# Substitutions in a nanobody designed against FlhG

The target is flagellar biosynthesis protein FlhG: MKTNIPRIVAVSSGKGGVGKTNFVVNIALVFRSMQKRVLLMDADIGLSNIDIMFGVAPKYNIKHLLSGEKSIKDIIVKTSEGIDIIPASSGIRELTQLSYGQKMKIIEELENIDKNYDIFLIDTGAGISDNVTFFCSAAHDTIVIVTPEPTSIADAYALIKVLYKEYGEQNFRIVVNSVRNHKEAKETFKKLSMVTERFLGISIDWLGELPYDEKIKEAVISQKPYITLYPTSEFSKKLAEIAKQFLKIEVDLLKGGMQFFLKKALNK

The starting nanobody, numbered sequentially rather than by an antibody scheme, is: QLQLVESGGGLVQAGGSMRLSCAASGSVDVDIWGWHRQAPGKQRELVAAILDDFTLYDDSVKGRFTISRDNTKNTVYLQMNSLKVEDTAVYYCARYSSSNKRQTYWGQGTQVTVSS

Here is the predicted structure of the unmutated complex.
Amino acid sequence: MKTNIPRIVAVSSGKGGVGKTNFVVNIALVFRSMQKRVLLMDADIGLSNIDIMFGVAPKYNIKHLLSGEKSIKDIIVKTSEGIDIIPASSGIRELTQLSYGQKMKIIEELENIDKNYDIFLIDTGAGISDNVTFFCSAAHDTIVIVTPEPTSIADAYALIKVLYKEYGEQNFRIVVNSVRNHKEAKETFKKLSMVTERFLGISIDWLGELPYDEKIKEAVISQKPYITLYPTSEFSKKLAEIAKQFLKIEVDLLKGGMQFFLKKALNK
Amino acid sequence: QLQLVESGGGLVQAGGSMRLSCAASGSVDVDIWGWHRQAPGKQRELVAAILDDFTLYDDSVKGRFTISRDNTKNTVYLQMNSLKVEDTAVYYCARYSSSNKRQTYWGQGTQVTVSS
Repeated sequence: MKTNIPRIVAVSSGKGGVGKTNFVVNIALVFRSMQKRVLLMDADIGLSNIDIMFGVAPKYNIKHLLSGEKSIKDIIVKTSEGIDIIPASSGIRELTQLSYGQKMKIIEELENIDKNYDIFLIDTGAGISDNVTFFCSAAHDTIVIVTPEPTSIADAYALIKVLYKEYGEQNFRIVVNSVRNHKEAKETFKKLSMVTERFLGISIDWLGELPYDEKIKEAVISQKPYITLYPTSEFSKKLAEIAKQFLKIEVDLLKGGMQFFLKKALNK
Repeated sequence: QLQLVESGGGLVQAGGSMRLSCAASGSVDVDIWGWHRQAPGKQRELVAAILDDFTLYDDSVKGRFTISRDNTKNTVYLQMNSLKVEDTAVYYCARYSSSNKRQTYWGQGTQVTVSS
């Protein structure tokens, strides 16, 4: 029997420039290749790169939804790759601070389409903001992208601290991106794990690692997702491993979904 | 056993700078080291921590305070710039052992008072 509630996954990072949007776009395609129906929401205020990576030019975006001009079905863009996208408009002040009514509008519109999808991926902004914490706190899973850079680790910790202390989130899935080798990835994860355990008293979960790959820039220039251009690369193989590992974490889905998302958003 | 001795506190005017030092009787290049502060009537809170090559800061001090260490002197520092009256507190140096007991070792504390 098929569930009518998608798994809601927020993808976030403590700082910009860690490869979060590239991760989101490409893991969506990996899930699609595993025959999952995927909805991808671009909630990264200030950078609107998802449409560029798929080579689409959306006519409408979340701004038109919030104004009441268009419904969610009107703004969804279908890509040739089989991923549905809710596009955002870069630099829109409304997306930096959503009012209670705007949050309610988003939730209500999403409920109209949630049965069409198995996975709802939300590409949040970098850092800590009301919108980032809203989406992360309502998701079943929060994937945190971190790099070996000390500032990336520190900012990931700050994000986890806010989500745990202020919103009660305890389930953090860590992807270490842009690594030279496995040792560097392990060391990065260990550092973050030590400080979250010591100062927050929580455990974080290893989800996987992704190697540095200079061809990511080439994919952006080509306006095509990386995995479409380089399906057999080490990066693509590791990404497939992450997707498989993620899907094995299905036991806790019953606590999340649009109803849970609505409750968390309203009770805040 | 392990001894931590803070120094460098005192009275400073708002906008001023101060450096706290934490002299350890042992190496400072292992485990997590940090500074906490406790304002009157409040709970002790983490201000900054250092582990290997990365540092953490409370949002209220980010950009103004810098934690560092000198492994040759077995000393951990807290450089405090652009001080505010709200920074008035007793500041404690701490070592957070990662051993099975997860023991925290505290210094005696040093008073920092920021006057307007």

All structures here are modelled, and every binding outcome is a prediction drawn from them rather than a measurement.

## 1. Ser97Tyr

Ser97, in the binder's CDR3, makes a backbone hydrogen bond with target Arg198. If we introduce Ser97Tyr, what we see is looser predicted binding, so the starting design remains the current lead.

Tyr97 keeps that bond and adds nothing, while binder Ile32 loses contact with target Phe199. The bulky ring may be disturbing the packing nearby.

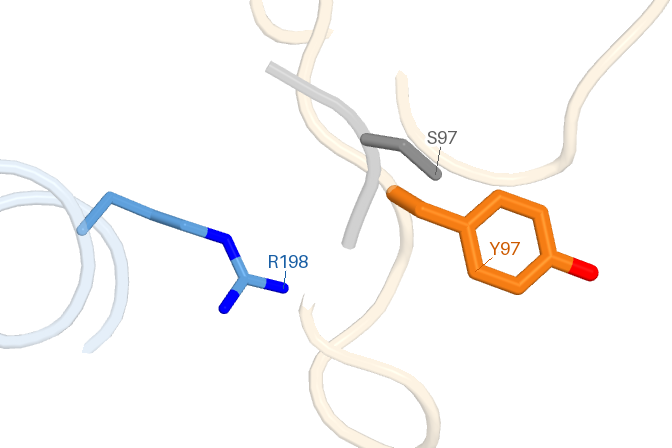
Ser97Tyr beside target Arg198, with the old side chain in gray, the new one in orange and target residues in blue. Throughout, dashed lines are the polar contacts of just the one model drawn; the text goes by what most predictions agree on, which may be fewer bonds.

## 2. Arg102Ile

Arg102 in CDR3 forms a salt bridge with target Glu197 and a backbone hydrogen bond with target Arg198. What Arg102Ile does, basically, is reduce predicted binding, and it is dropped.

Ile102 rests against Arg198, but both polar interactions disappear, and binder Asp52 also lets go of target Lys191. A hydrophobic contact seems a poor trade for the charge pairing.

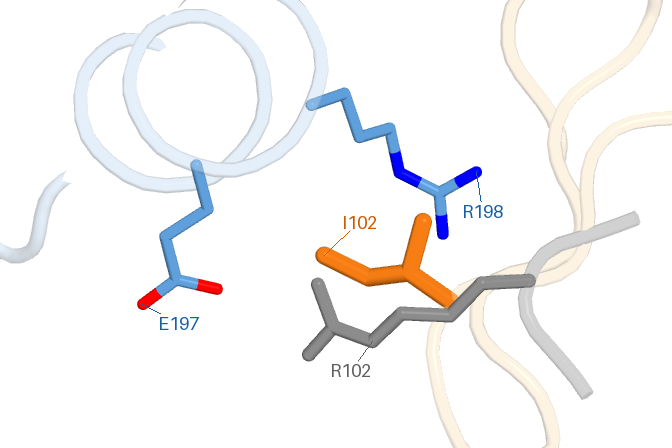
Arg102Ile with target Glu197 and Arg198.

## 3. Thr55His

Thr55 in CDR2 only grazes target Ala154. For Thr55His, the predicted direction of binding is essentially flat, and the current lead stays.

Histidine brushes Ala154 just as lightly, so this position probably contributes little with either side chain.

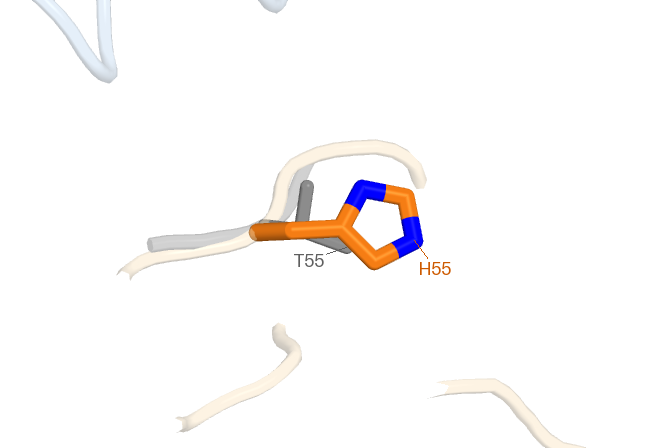
Thr55His, with no target residue near enough to draw.

## 4. Tyr96Arg

Tyr96 in CDR3 lies against target Arg198 and Phe199. The binder is altered by Tyr96Arg, and its predicted grip is thereby greatly loosened. The variant is discarded.

The model finds no reliable pose, so there are no new contacts to read. Plausibly, the trouble comes from removing an aromatic partner for Phe199 while placing a positive charge beside Arg198.

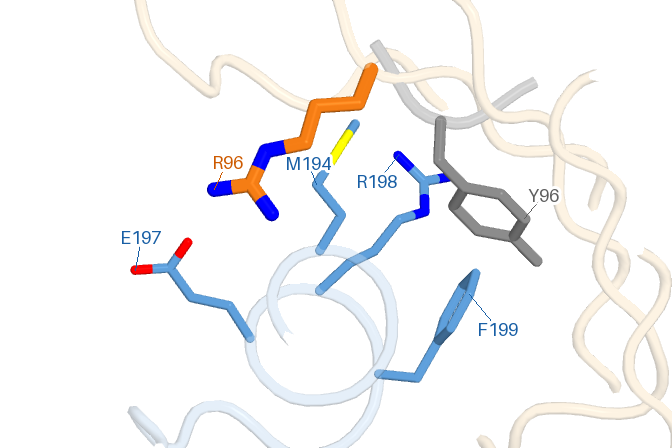
Tyr96Arg with target Met194, Glu197, Arg198 and Phe199.

## 5. Thr104Tyr

Thr104 in CDR3 has only glancing contact with target Arg198. If we introduce Thr104Tyr, we see looser binding in the model, and threonine stays.

Tyr104 does settle against Arg198, but binder Asp52 stops packing against target Lys191. That loss may outweigh the gain, although the contacts do not clearly explain the result.

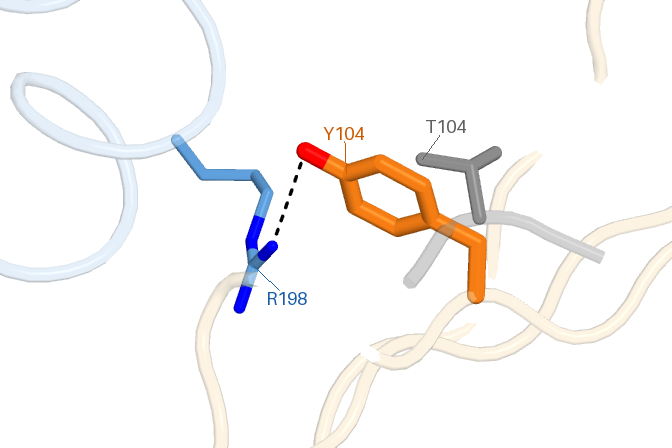
Thr104Tyr with target Arg198.

## 6. Leu56Tyr

Leu56 in CDR2 nestles among target Ala154, Tyr157, Val195 and Phe199. What Leu56Tyr does is sharply reduce predicted binding, so it is not kept.

No trustworthy arrangement of the complex emerges. The leucine occupies a hydrophobic patch between target helices, where tyrosine is probably too large and its hydroxyl may be costly to bury.

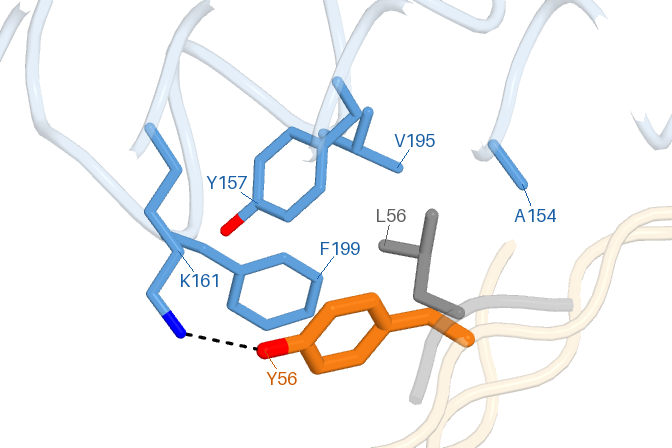
Leu56Tyr with target Ala154, Tyr157, Lys161, Val195 and Phe199.

## 7. Phe54Tyr

Phe54 in CDR2 sits against target Ile153, Ala154 and Val195. For Phe54Tyr, the direction of predicted binding is steeply downward, leaving the starting design as the current lead.

The binder can no longer be placed with confidence. Since the only addition is a hydroxyl, this nonpolar site likely lacks either the room for it or a hydrogen-bond partner.

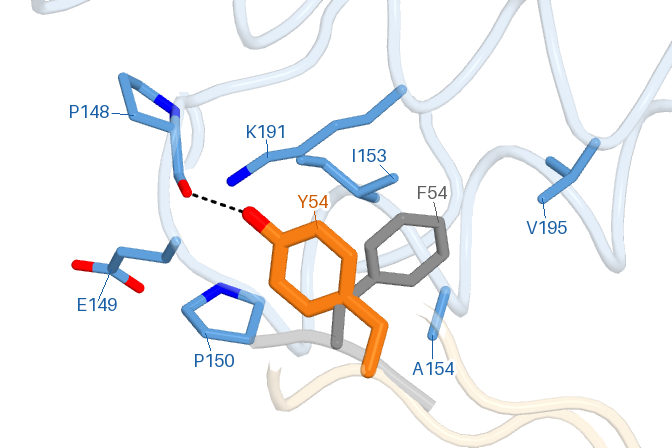
Phe54Tyr with nearby target residues, including Pro150, Ile153, Ala154, Lys191 and Val195.

## 8. Ile32Leu

Ile32 in CDR1 contacts target Met194, Arg198 and Phe199. The binder is altered by Ile32Leu, and its modelled grip is thereby tightened. This variant becomes the current lead.

Leu32 retains Met194 and Phe199 but no longer packs against Arg198 in this model, so added contacts cannot explain the gain. Moving the side chain's branch farther from the backbone may let the same hydrophobic volume fit more comfortably.

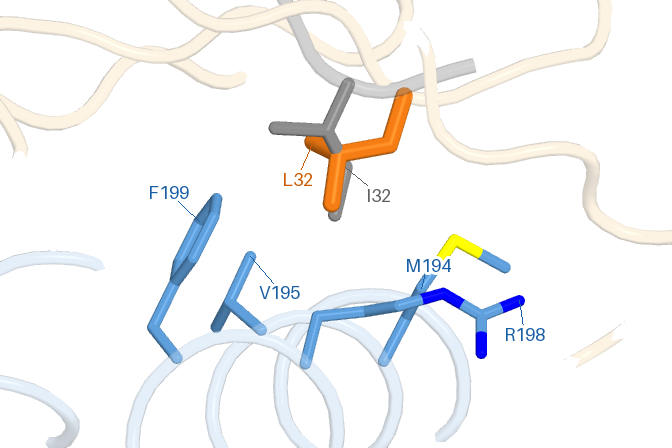
Ile32Leu with target Met194, Val195, Arg198 and Phe199.

## 9. Tyr96Thr

In the current lead, now carrying Leu32, binder Tyr96 still leans on target Arg198 and Phe199. If we introduce Tyr96Thr, the prediction is looser binding, and tyrosine stays.

Thr96 touches Arg198 and hydrogen-bonds to it, but loses Phe199. Elsewhere, binder Ser98 gains contact with target Met194, while the binder loses Lys62's salt bridge to target Asp155 and Ser97's backbone bond to Arg198. Together with the arginine result, this suggests that an aromatic ring reaching Phe199 matters.

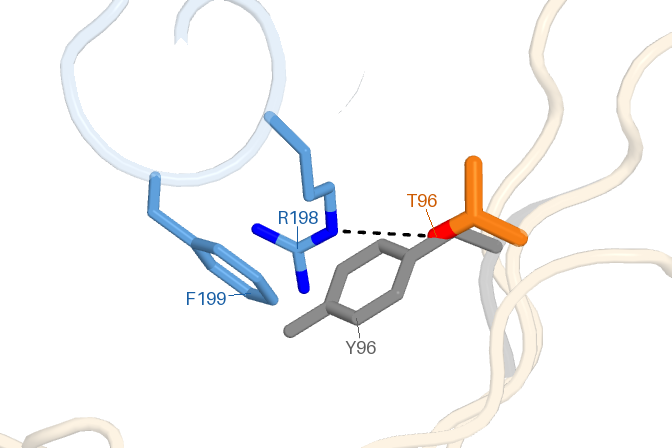
Tyr96Thr with target Arg198 and Phe199.

## 10. Asp53Leu

Asp53 in CDR2 forms a salt bridge with target Lys191. What Asp53Leu does, basically, is lower the expected affinity, so the current lead is unchanged.

Leu53 contacts target Pro150 instead, and binder Leu51 loses its hold on target Met194. As at binder position 102, a new nonpolar contact apparently fails to make up for a lost salt bridge.

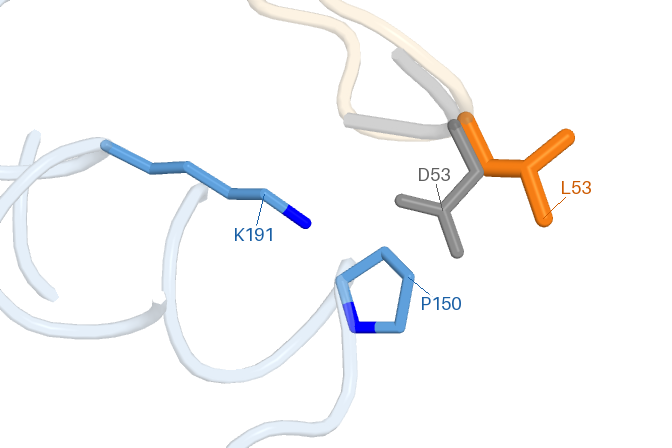
Asp53Leu with target Pro150 and Lys191.

## 11. Tyr96Arg with Leu32 present

Tyr96Arg now comes up in the Leu32 background, again replacing the CDR3 ring that meets target Arg198 and Phe199. The direction of predicted binding is strongly downward, and the variant is dropped.

Once more the model cannot settle on a pose. The repeat suggests that the problem lies with arginine at this site, whichever of the two residues occupies binder position 32.

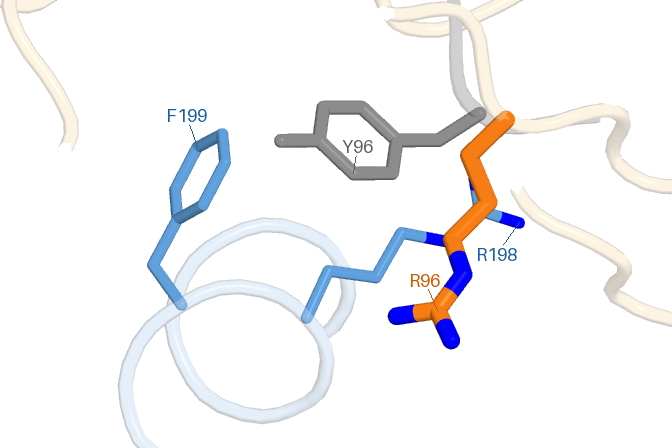
Tyr96Arg with target Arg198 and Phe199.

## 12. Asn100Asp

Asn100 in CDR3 has no persistent contact with the target. The binder is altered by Asn100Asp, and its predicted grip stays about as it was. The substitution is not carried forward.

Asp100 finds no lasting partner either, so its charge presumably faces solvent.

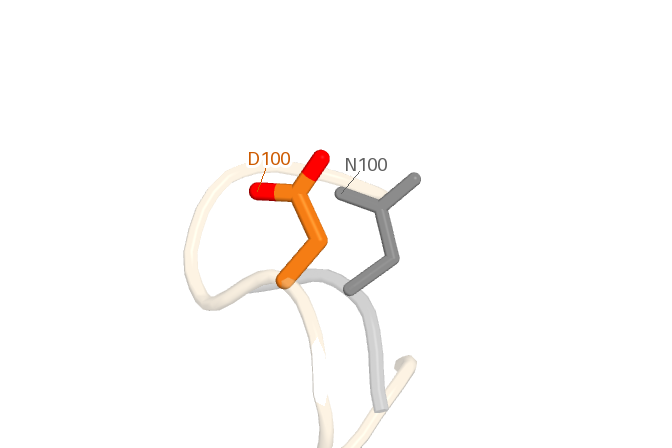
Asn100Asp, with no target residue close enough to show.

## 13. Lys101Asp

Neighbouring Lys101 in CDR3 also lacks a stable target contact. If we introduce Lys101Asp, what we see is roughly steady predicted binding, and the current lead stands.

Asp101 likewise stays clear of the target. The salt bridge from binder Lys62 to target Asp155 disappears at no evident cost, hinting that this pair is dispensable.

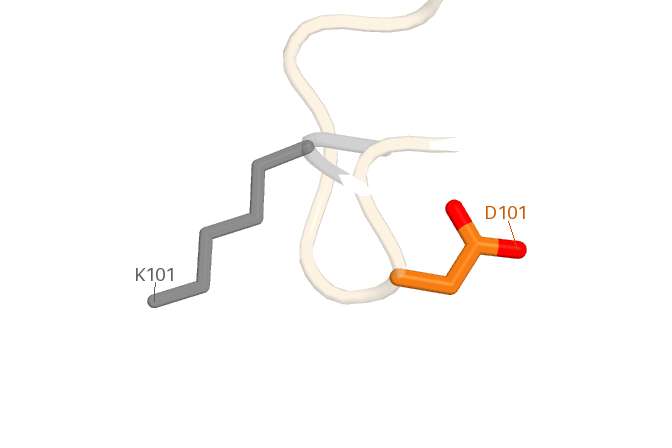
Lys101Asp, with the old binder overlaid on the new pose and no target residue near enough to draw.

## 14. Phe54Leu

In the current lead, CDR2 Phe54 touches target Ile153, Ala154, Lys191 and Val195. What Phe54Leu does is boost predicted binding. This variant becomes the current lead, carrying both Leu32 and Leu54.

Leu54 keeps only Ile153 and Ala154, and the bridge from binder Lys62 to target Asp155 is lost, so the contacts alone do not explain the improvement. A cramped nonpolar site would fit both substitutions tried here: tyrosine overfills it, whereas the smaller leucine sits more easily than phenylalanine.

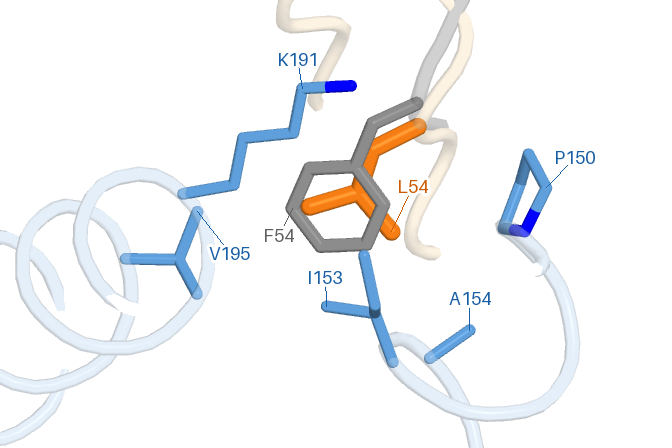
Phe54Leu with target Pro150, Ile153, Ala154, Lys191 and Val195.

## 15. Asp52Glu

Asp52 in CDR2 lies against target Lys191 and forms a salt bridge with it. For Asp52Glu, predicted binding shows no real movement in either direction, so aspartate stays.

Glu52 preserves both interactions. The flexible lysine can probably accommodate the extra methylene, making charge more important than exact length.

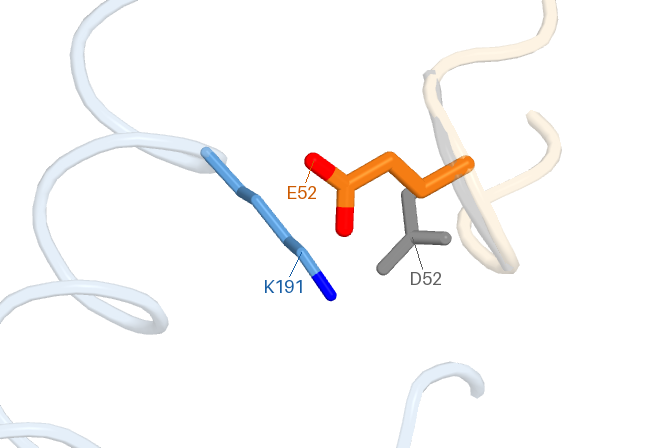
Asp52Glu with target Lys191.

## 16. Ser97Lys

Ser97 in CDR3 still has its backbone hydrogen bond with target Arg198. The binder is altered by Ser97Lys, and its computed grip is left much as it was. The current lead keeps serine.

Lys97 has no consistent target contact, and binder Leu32 loses target Met194. The contacts do not show why these losses are tolerated. Since tyrosine keeps the hydrogen bond and fares worse, that bond probably does not decide the outcome here, and a flexible chain may be easier to accommodate than a rigid ring.

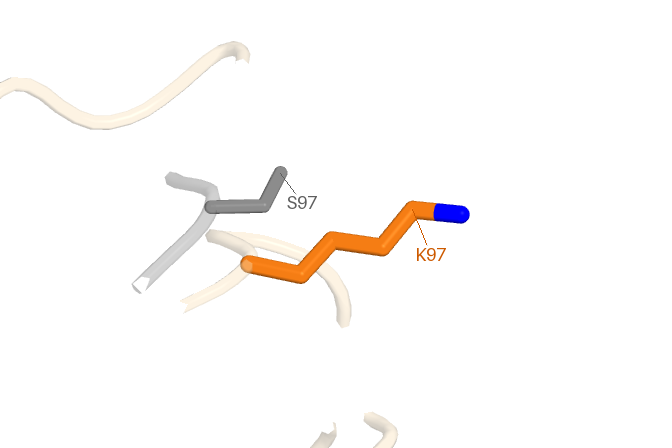
Ser97Lys, with no target residue within drawing range.

## 17. Leu56Phe

CDR2 Leu56 remains surrounded by target Ala154, Tyr157, Val195 and Phe199. If we introduce Leu56Phe, we see far looser predicted binding, and the variant is set aside.

Phe56 loses Phe199 while keeping the others. Binder Leu54 shifts off target Ala154 and onto Pro150, and binder Asp53 loses its salt bridge to target Lys191. Both aromatic substitutions at this position fare badly, which points to ring bulk displacing CDR2 more than to tyrosine's hydroxyl.

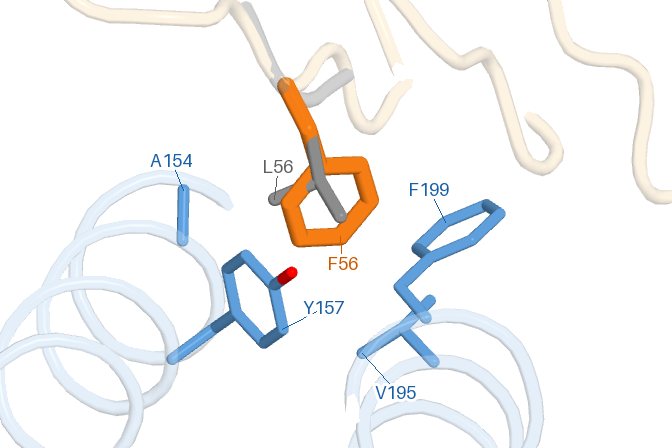
Leu56Phe with target Ala154, Tyr157, Val195 and Phe199.

## The best design and what the predictions favor

The best design combines Ile32Leu and Phe54Leu. Its interface is modelled with confidence, and it is predicted to bind far better than the starting nanobody.

Its sequence is: QLQLVESGGGLVQAGGSMRLSCAASGSVDVDLWGWHRQAPGKQRELVAAILDDLTLYDDSVKGRFTISRDNTKNTVYLQMNSLKVEDTAVYYCARYSSSNKRQTYWGQGTQVTVSS

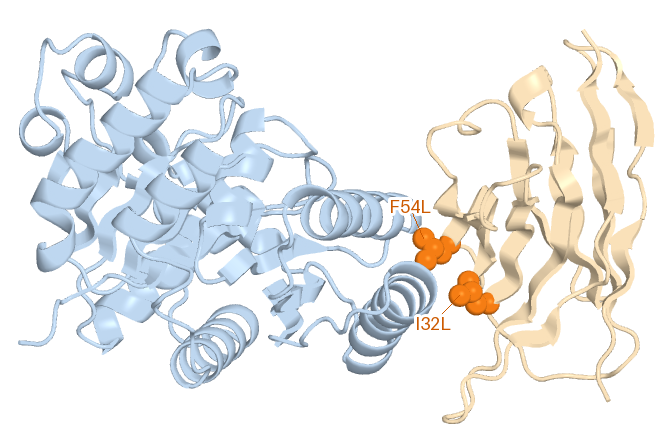
The whole final complex, with the target in pale blue, the binder in pale orange and the side chains changed by Ile32Leu and Phe54Leu as orange spheres.

Against FlhG, the predictions favor a hydrophobic core of moderately sized side chains, with leucine at binder positions 32, 54 and 56. In the final model, Leu32 meets target Met194, Val195, Arg198 and Phe199, Leu54 covers target Ile153 and Ala154, and Leu56 spans target Ala154, Tyr157, Val195 and Phe199. Binder position 96 does best with its aromatic tyrosine against target Arg198 and Phe199. Binder Leu46, Ala49 and Leu51 add to the packing, though no variant tests them.

Around that core, the predictions favor complementary charges: acids at binder positions 52 and 53 for target Lys191, with either aspartate or glutamate at 52, and binder Arg102 for target Glu197. The substitutions tried at binder positions 55, 100 and 101 make little difference.

The predictions argue against aromatic rings at binder position 56, tyrosine at 54, 97 or 104, arginine or threonine at 96, and hydrophobic replacements for the charges at 53 and 102. Both predicted gains come from swapping one hydrophobic residue for another, which suggests that this surface rewards a better fit more than extra bulk.